Researcher: The target is the transcriptional activator HlyU: MSFLKRLFGGGSSEAPAAKTTASDPVDYKGFSIQATPFQEGGQYQTCGVIRKEIGGETKEYRFIRADRFTSVDDATDITLRKAKQLVDEQGERLFQ

The starting binder is a nanobody, numbered sequentially along its chain: EVQLVESGGGLVQPGGSLTLSCAASGSTISDLYLAWYRQAPGKKRELVAGIDVLGIPDYMDSVKGRFTISRDNAKNSVYLQMNSLRAEDTAVYYCAAIELGPSGNTAYWGQGTLVTVSS

Predicted structure:
């Protein structure tokens, strides 16, 4: 039907805003991780934020991952797993 | 506001390679998450590869090991090297620049570039 049909919004100049649905924060190894999946193309894209208090400042690292799900709960679960992997692999380097 | 223009699409044989380029204008991309999405006929648009402000890439499973995303903040550009192309990679590829924020994400999209993988 519309293989080459452009998705609405965004053209070459204007961008549509994507709203997120935030999970409760989860503590992991001194980091606070929170899933914030958003709808893209009729599915929920895995998306989240990793925070930590460092030197009296709250540092943040926001991320998107390629996994997508029809269920927001599935996107949340996988986002939190991916966030834990990022914390394990990068630690505080996420905030550099 | 950011405007994105993709290039590099075309017709290629299975097993072949293409490099997609995306040039941004209007604002710097240095603080933005950059991504390539694709939309094949009858399918929903999907994230193929993304790269964050730290240069950490991520890929959908079916393209891992074959595609490489990169960013060049000095040239205000993002690239997708596509190797070992397959018929299922046929799609319109869109460059996206995404501002990730606490109240939501703001995405800027290019017009798309068609990649056809066919003998």
């Amino acid at each position: 039907m519309s293989f080459l049909k452009r998705l609405f919004g965004g053209g070459s100049s204007e961008a549509p805003a994507a709203k997120t649905t935030a999970s409760d924060p989860v503590d992991y190894k001194g980091f606070s991780i929170q899933a914030t999946p958003f709808q893209e193309g009729g599915q929920y894209q895995t998306c989240g934020v990793i925070r930590k208090e460092i030197g009296g400042e709250t540092k943040e690292y926001r991320f998107i991952r390629a996994d997508r799900f029809t269920s927001v709960d599935d996107a949340t679960d996988i986002t939190l797993r991916k966030a834990k992997q990022l914390v394990d692999e990068q630690g505080e380097r996420l905030f550099q | 506001e950011v405007q994105l223009v993709e290039s590099g699409g075309g017709l290629v044989q299975p097993g072949g390679s293409l490099t997609l380029s995306c040039a941004a204008s209007g604002s710097t991309i240095s603080d933005l998450y950059l991504a390539w999405y694709r939309q094949a006929p009858g399918k929903k648009r999907e994230l193929v590869a993304g790269i964050d402000v730290l240069g950490i890439p991520d890929y959908m499973d079916s393209v891992k090991g074959r595609f490489t995303i990169s960013r060049d903040n000095a040239k205000n550009s993002v690239y997708l090297q596509m190797n070992s192309l397959r018929a299922e990679d046929t799609a319109v590829y869109y460059c996206a620049a995404i501002e990730l924020g606490p109240s939501g994400n703001t995405a800027y999209w290019g017009q798309g570039t068609l990649v056809t993988v066919s003998s």

How does it sit?

Modeller: All structures and binding effects here are computed, not measured. The binder's Tyr33 in CDR1 and Ile98 and Leu100 in CDR3 gather around Ile64 on a target strand. In CDR2, Asp52 and Leu54 meet target Tyr61. Framework Arg45 forms a salt bridge with target Glu40.

Researcher: Is Gly104→Leu in the binder's CDR3 a gain or a loss for binding?

Modeller: A predicted gain over the start, and it is carried forward. Glycine only grazes target Ala18, whereas leucine rests against target Ala17 and Lys19. Binder Ser103 also gains backbone hydrogen bonds with target Thr20, and binder Asn105 meets target Phe38. A larger, less flexible residue may settle the loop along this strand.

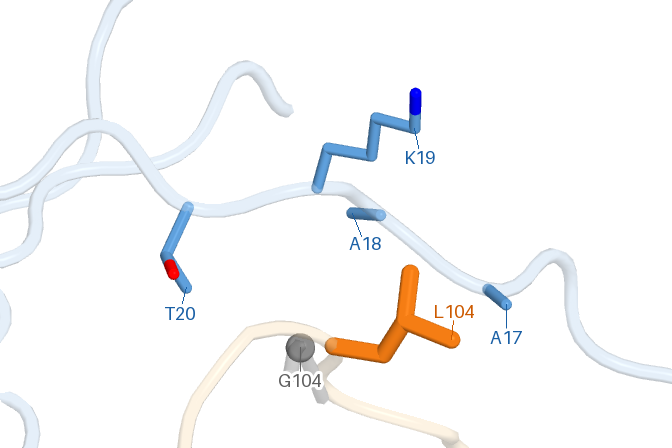
Gly104→Leu, with the old side chain gray, the new one orange, and target Ala17, Ala18, Lys19 and Thr20 blue. Only one of the repeated predictions is pictured each time, with dashes for its possible hydrogen bonds; the text follows the consensus of the predictions, so the two can differ.

Researcher: Is Asn105→Glu, next door, bad news?

Modeller: Yes, predicted binding falls below the best design so far. Asparagine's backbone pairing with target Ala18 and packing against Phe38 give way to faint contacts near the target's N-terminus. The pose shifts, trading the salt bridge between binder Arg45 and target Glu40 for one between binder Asp58 and target Lys82. A charge may be unwelcome beside the aromatic ring.

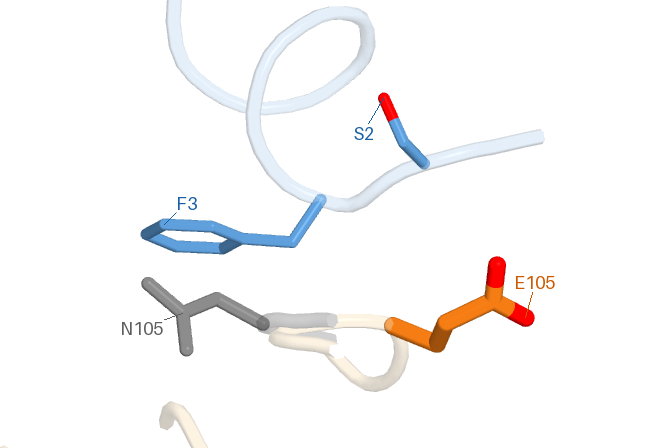
Asn105→Glu near target Ser2 and Phe3, with the old binder laid onto the new pose.

Researcher: Sort Pro102→Glu with Leu104→Ile, both in CDR3: stronger binder, weaker binder or no change?

Modeller: Much weaker, by prediction. Proline's backbone bonds to target Thr20 and leucine covers target Ala17 and Lys19, but this design cannot be placed reliably, so contacts cannot say which substitution is responsible.

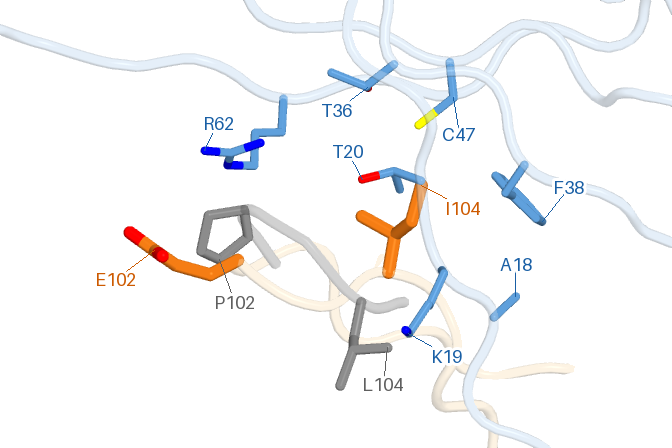
Pro102→Glu and Leu104→Ile laid onto the earlier pose, near target Lys19, Thr20 and Arg62.

Researcher: Choose a label for Ile56→Arg in CDR2: beneficial, detrimental or neutral.

Modeller: Strongly detrimental in the model. Isoleucine lies against target Gln90, and with arginine no dependable pose emerges. Repulsion from nearby target Arg65 and Arg93 is one possible reason.

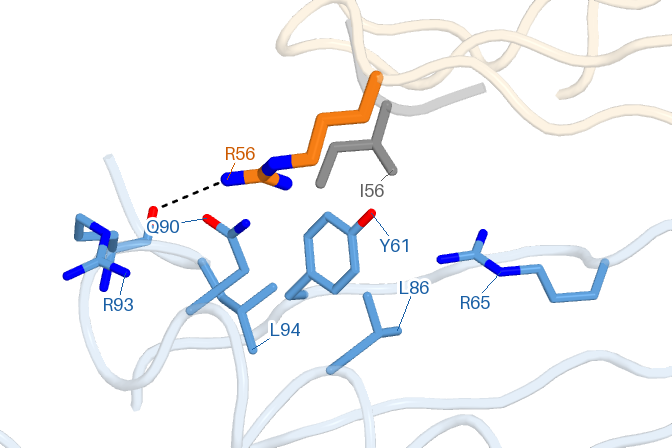
Ile56→Arg with target Arg65, Gln90 and Arg93.

Researcher: Do Gly101→Glu and Tyr108→Arg together in CDR3 bring a gain or a loss?

Modeller: An expected loss. Glycine's backbone hydrogen bond to target Arg62 disappears, and glutamate hardly reaches that arginine despite its opposite charge. Position 108 loses its light touch on target Ser13 and Ala15. Either substitution could be costly.

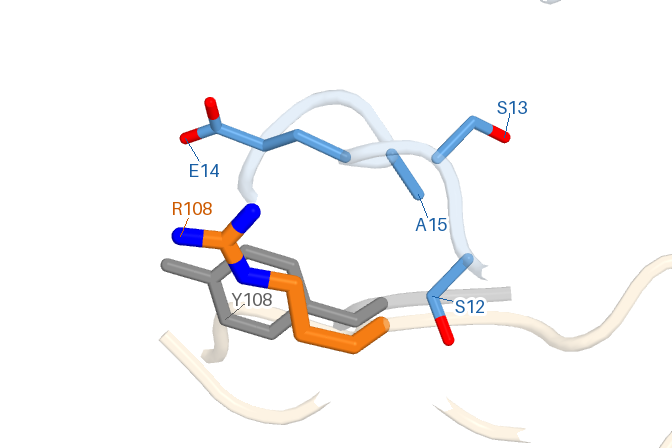
Tyr108→Arg with target Ser12 through Ala15.

Researcher: Is Tyr59→Met in CDR2 bad news?

Modeller: Neither good nor bad, as predicted, so tyrosine stays. Both side chains merely brush target Ala66, suggesting little depends on them. Binder Lys44 loses contact with target Gly41 at no evident cost.

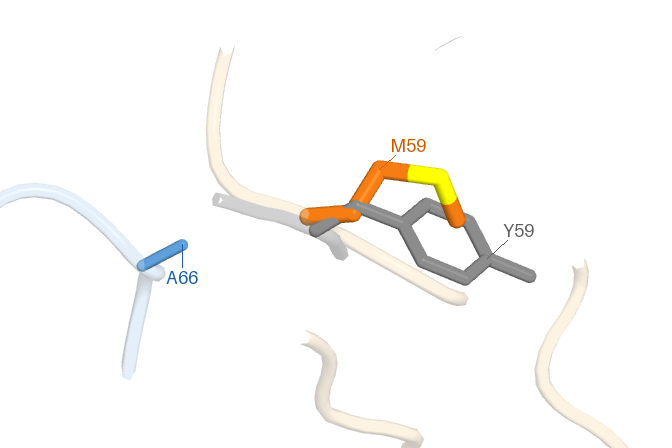
Tyr59→Met with target Ala66.

Researcher: Does Ala107→Phe in CDR3 make the binder stronger, weaker or no different?

Modeller: Stronger, the prediction says, and it joins Leu104 in the best design so far. Alanine scarcely reaches target Ala15 and Pro16. Phenylalanine packs against target Phe38 and pairs its backbone with target Pro16. The ring probably buries nonpolar surface while holding the backbone in place.

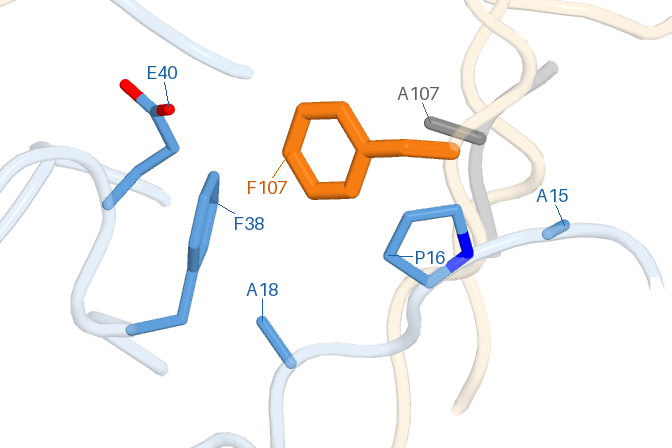
Ala107→Phe with target Pro16, Phe38 and Glu40.

Researcher: Which label fits Tyr33→Asp in CDR1 combined with Asn105→Glu?

Modeller: Severely detrimental to predicted binding, with no trustworthy pose. Tyrosine packs against target Ile64 and hydrogen-bonds to its backbone, while asparagine engages target Ala18 and Phe38. Both substitutions would bring charge to hydrophobic contacts, though the aspartate's own effect is not isolated.

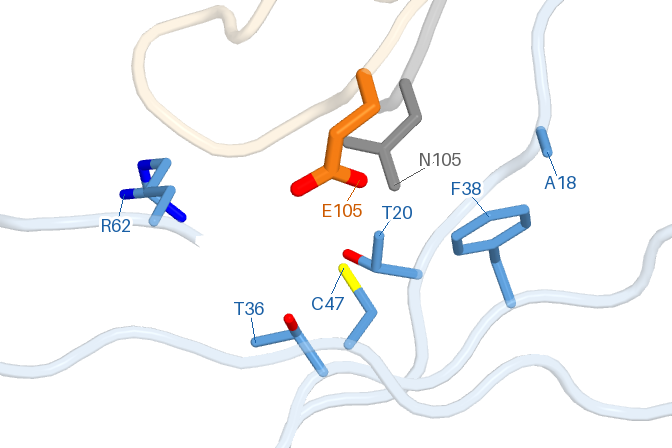
Asn105→Glu laid onto the earlier pose, near target Ala18, Thr20 and Phe38.

Researcher: Is Leu54→Val in CDR2 a gain or a loss?

Modeller: Seemingly a wash in the model, and leucine stays. Leucine nestles against target Tyr61 and Leu94, which the shorter valine only skims. That packing appears to add little.

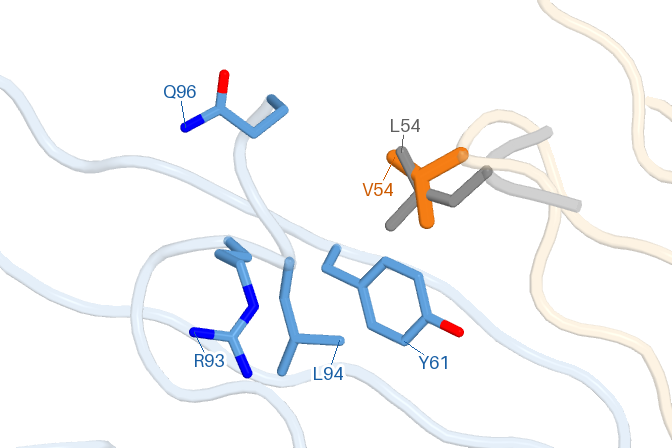
Leu54→Val with target Tyr61, Arg93, Leu94 and Gln96.

Researcher: Is Pro102→Trp with Ser103→Thr in CDR3 bad news?

Modeller: Yes, very bad for computed binding. Tryptophan keeps proline's contact with target Arg62 and adds target Arg51 and Glu60, but loses the backbone bond to target Thr20. Threonine retains serine's bonds to that same residue. The bulky ring may distort the loop, although the two substitutions cannot be separated.

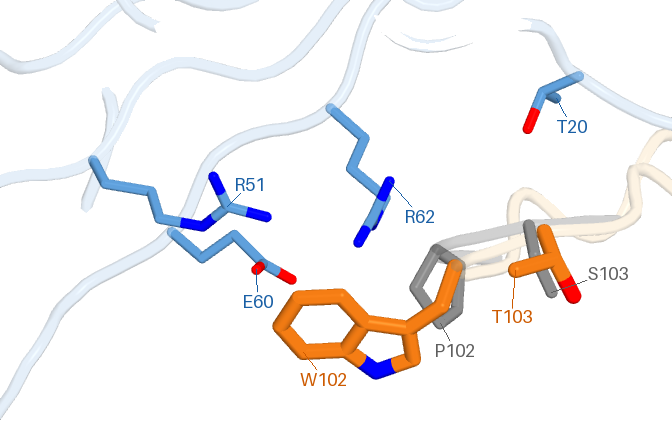
Pro102→Trp and Ser103→Thr with target Thr20, Arg51, Glu60 and Arg62.

Researcher: Sort Gly101→Tyr in CDR3: stronger, weaker or no change?

Modeller: Weaker, by prediction. As with glutamate here, the backbone hydrogen bond to target Arg62 dwindles to a glancing contact. Glycine may allow a loop shape that larger residues resist.

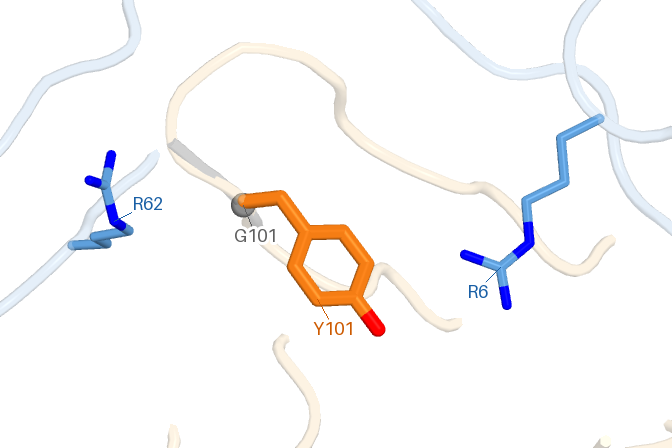
Gly101→Tyr with target Arg6 and Arg62.

Researcher: Is Pro102→Asp beneficial, detrimental or neutral?

Modeller: Neutral in the model, so it is not adopted. Aspartate keeps the backbone bond to target Thr20 and forms salt bridges with target Arg51 and Arg62, while binder Tyr37 gains contact with target Glu40. Repulsion from nearby target Glu60 and the cost of shedding water may cancel the benefit.

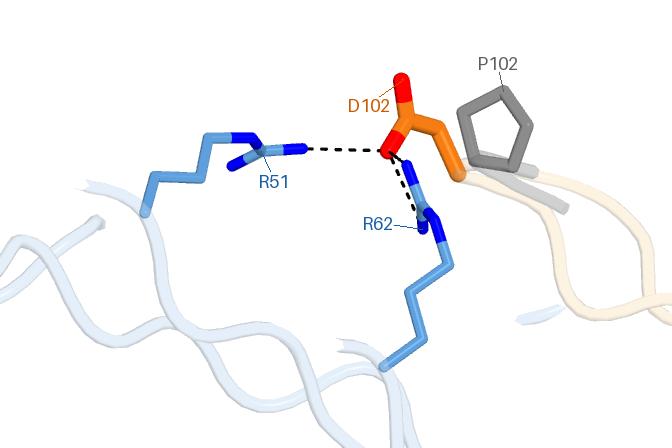
Pro102→Asp with target Arg51 and Arg62.

Researcher: Is Ile56→Leu in CDR2 with Phe107→Asp in CDR3 a gain or a loss?

Modeller: A large predicted loss. Leucine preserves the contact with target Gln90, but aspartate gives up the packing against target Phe38 and the backbone bond with target Pro16. Binder Pro102 also loses its bond to target Thr20, and binder Asn105 its contact with Phe38. This points toward the missing ring without clearing leucine.

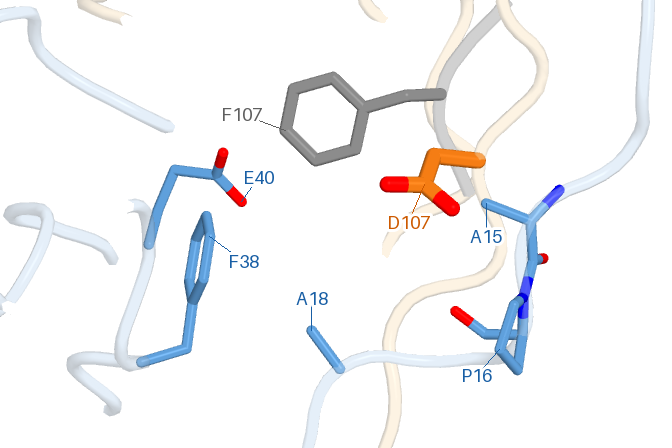
Phe107→Asp with target Pro16, Phe38 and Glu40.

Researcher: Is Ile56→Thr bad news?

Modeller: Yes, binding is expected to weaken. The smaller, more polar threonine hardly meets target Gln90, where isoleucine sits snugly. Together with the arginine design, this suggests a preference for nonpolar bulk.

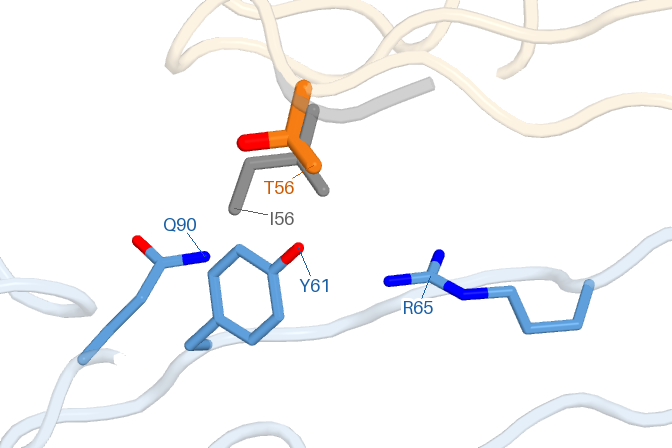
Ile56→Thr with target Tyr61, Arg65 and Gln90.

Researcher: Sort Tyr33→Phe in CDR1 with Pro102→Thr in CDR3: stronger, weaker or no change?

Modeller: Stronger, as modelled, and both enter the best design so far. Phenylalanine still covers target Ile64, without tyrosine's hydrogen bond. Threonine keeps the backbone bond to target Thr20 and replaces proline's packing against target Arg62 with a hydrogen bond. A small hydroxyl group may suit this charged patch, but the credit belongs to the pair.

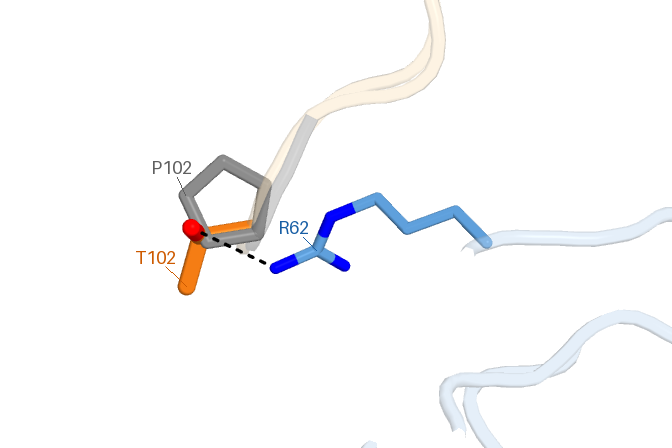
Pro102→Thr with target Arg62.

Researcher: Which label fits Asn105→Pro in CDR3?

Modeller: Detrimental to predicted binding, so asparagine stays. Proline still contacts target Phe38, but the backbone pairing with target Ala18 goes, plausibly because proline has no amide hydrogen and restricts the backbone. Binder Lys44 and Leu47 also lose contact with target Gly41 and Gln45, respectively.

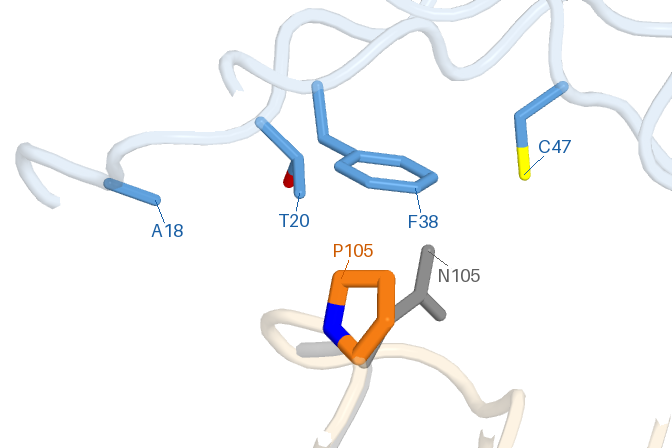
Asn105→Pro with target Ala18, Thr20, Phe38 and Cys47.

Researcher: Which design is best overall?

Modeller: The one combining Tyr33→Phe, Pro102→Thr, Gly104→Leu and Ala107→Phe. It is predicted to bind far better than the start, with a confidently modelled interface.

Its sequence is: EVQLVESGGGLVQPGGSLTLSCAASGSTISDLFLAWYRQAPGKKRELVAGIDVLGIPDYMDSVKGRFTISRDNAKNSVYLQMNSLRAEDTAVYYCAAIELGTSLNTFYWGQGTLVTVSS

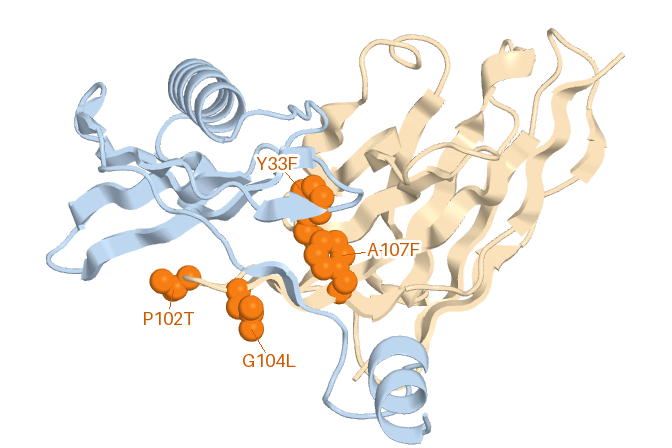
The final complex, with the target pale blue, the binder pale orange and side chains that differ from the start as orange spheres.

Researcher: What does this target want from a binder?

Modeller: The predictions favor a CDR3 whose backbone at positions 103, 105 and 107 pairs with target Thr20, Ala18 and Pro16. Leucine at 104 and an aromatic ring at 107, facing target Phe38, support that arrangement, and each helps as a single substitution. The predictions also favor glycine at 101, asparagine at 105 and a compact residue at 102.

Elsewhere, the favored binder covers target Ile64 with an aromatic residue at 33 plus Ile98 and Leu100, and sets nonpolar Ile56 against target Gln90. Framework Arg45 and Glu46 form salt bridges with target Glu40 and Arg68, though no substitution tests them. Binder positions 54 and 59 tolerate valine and methionine, respectively.

The predictions disfavor arginine or threonine at 56, large residues at 101, and glutamate or proline at 105. Acidic residues at 33 or 107, and tryptophan or glutamate at 102, are suspect from paired substitutions only. Preserving the CDR3 backbone hydrogen bonds appears to matter more than adding salt bridges.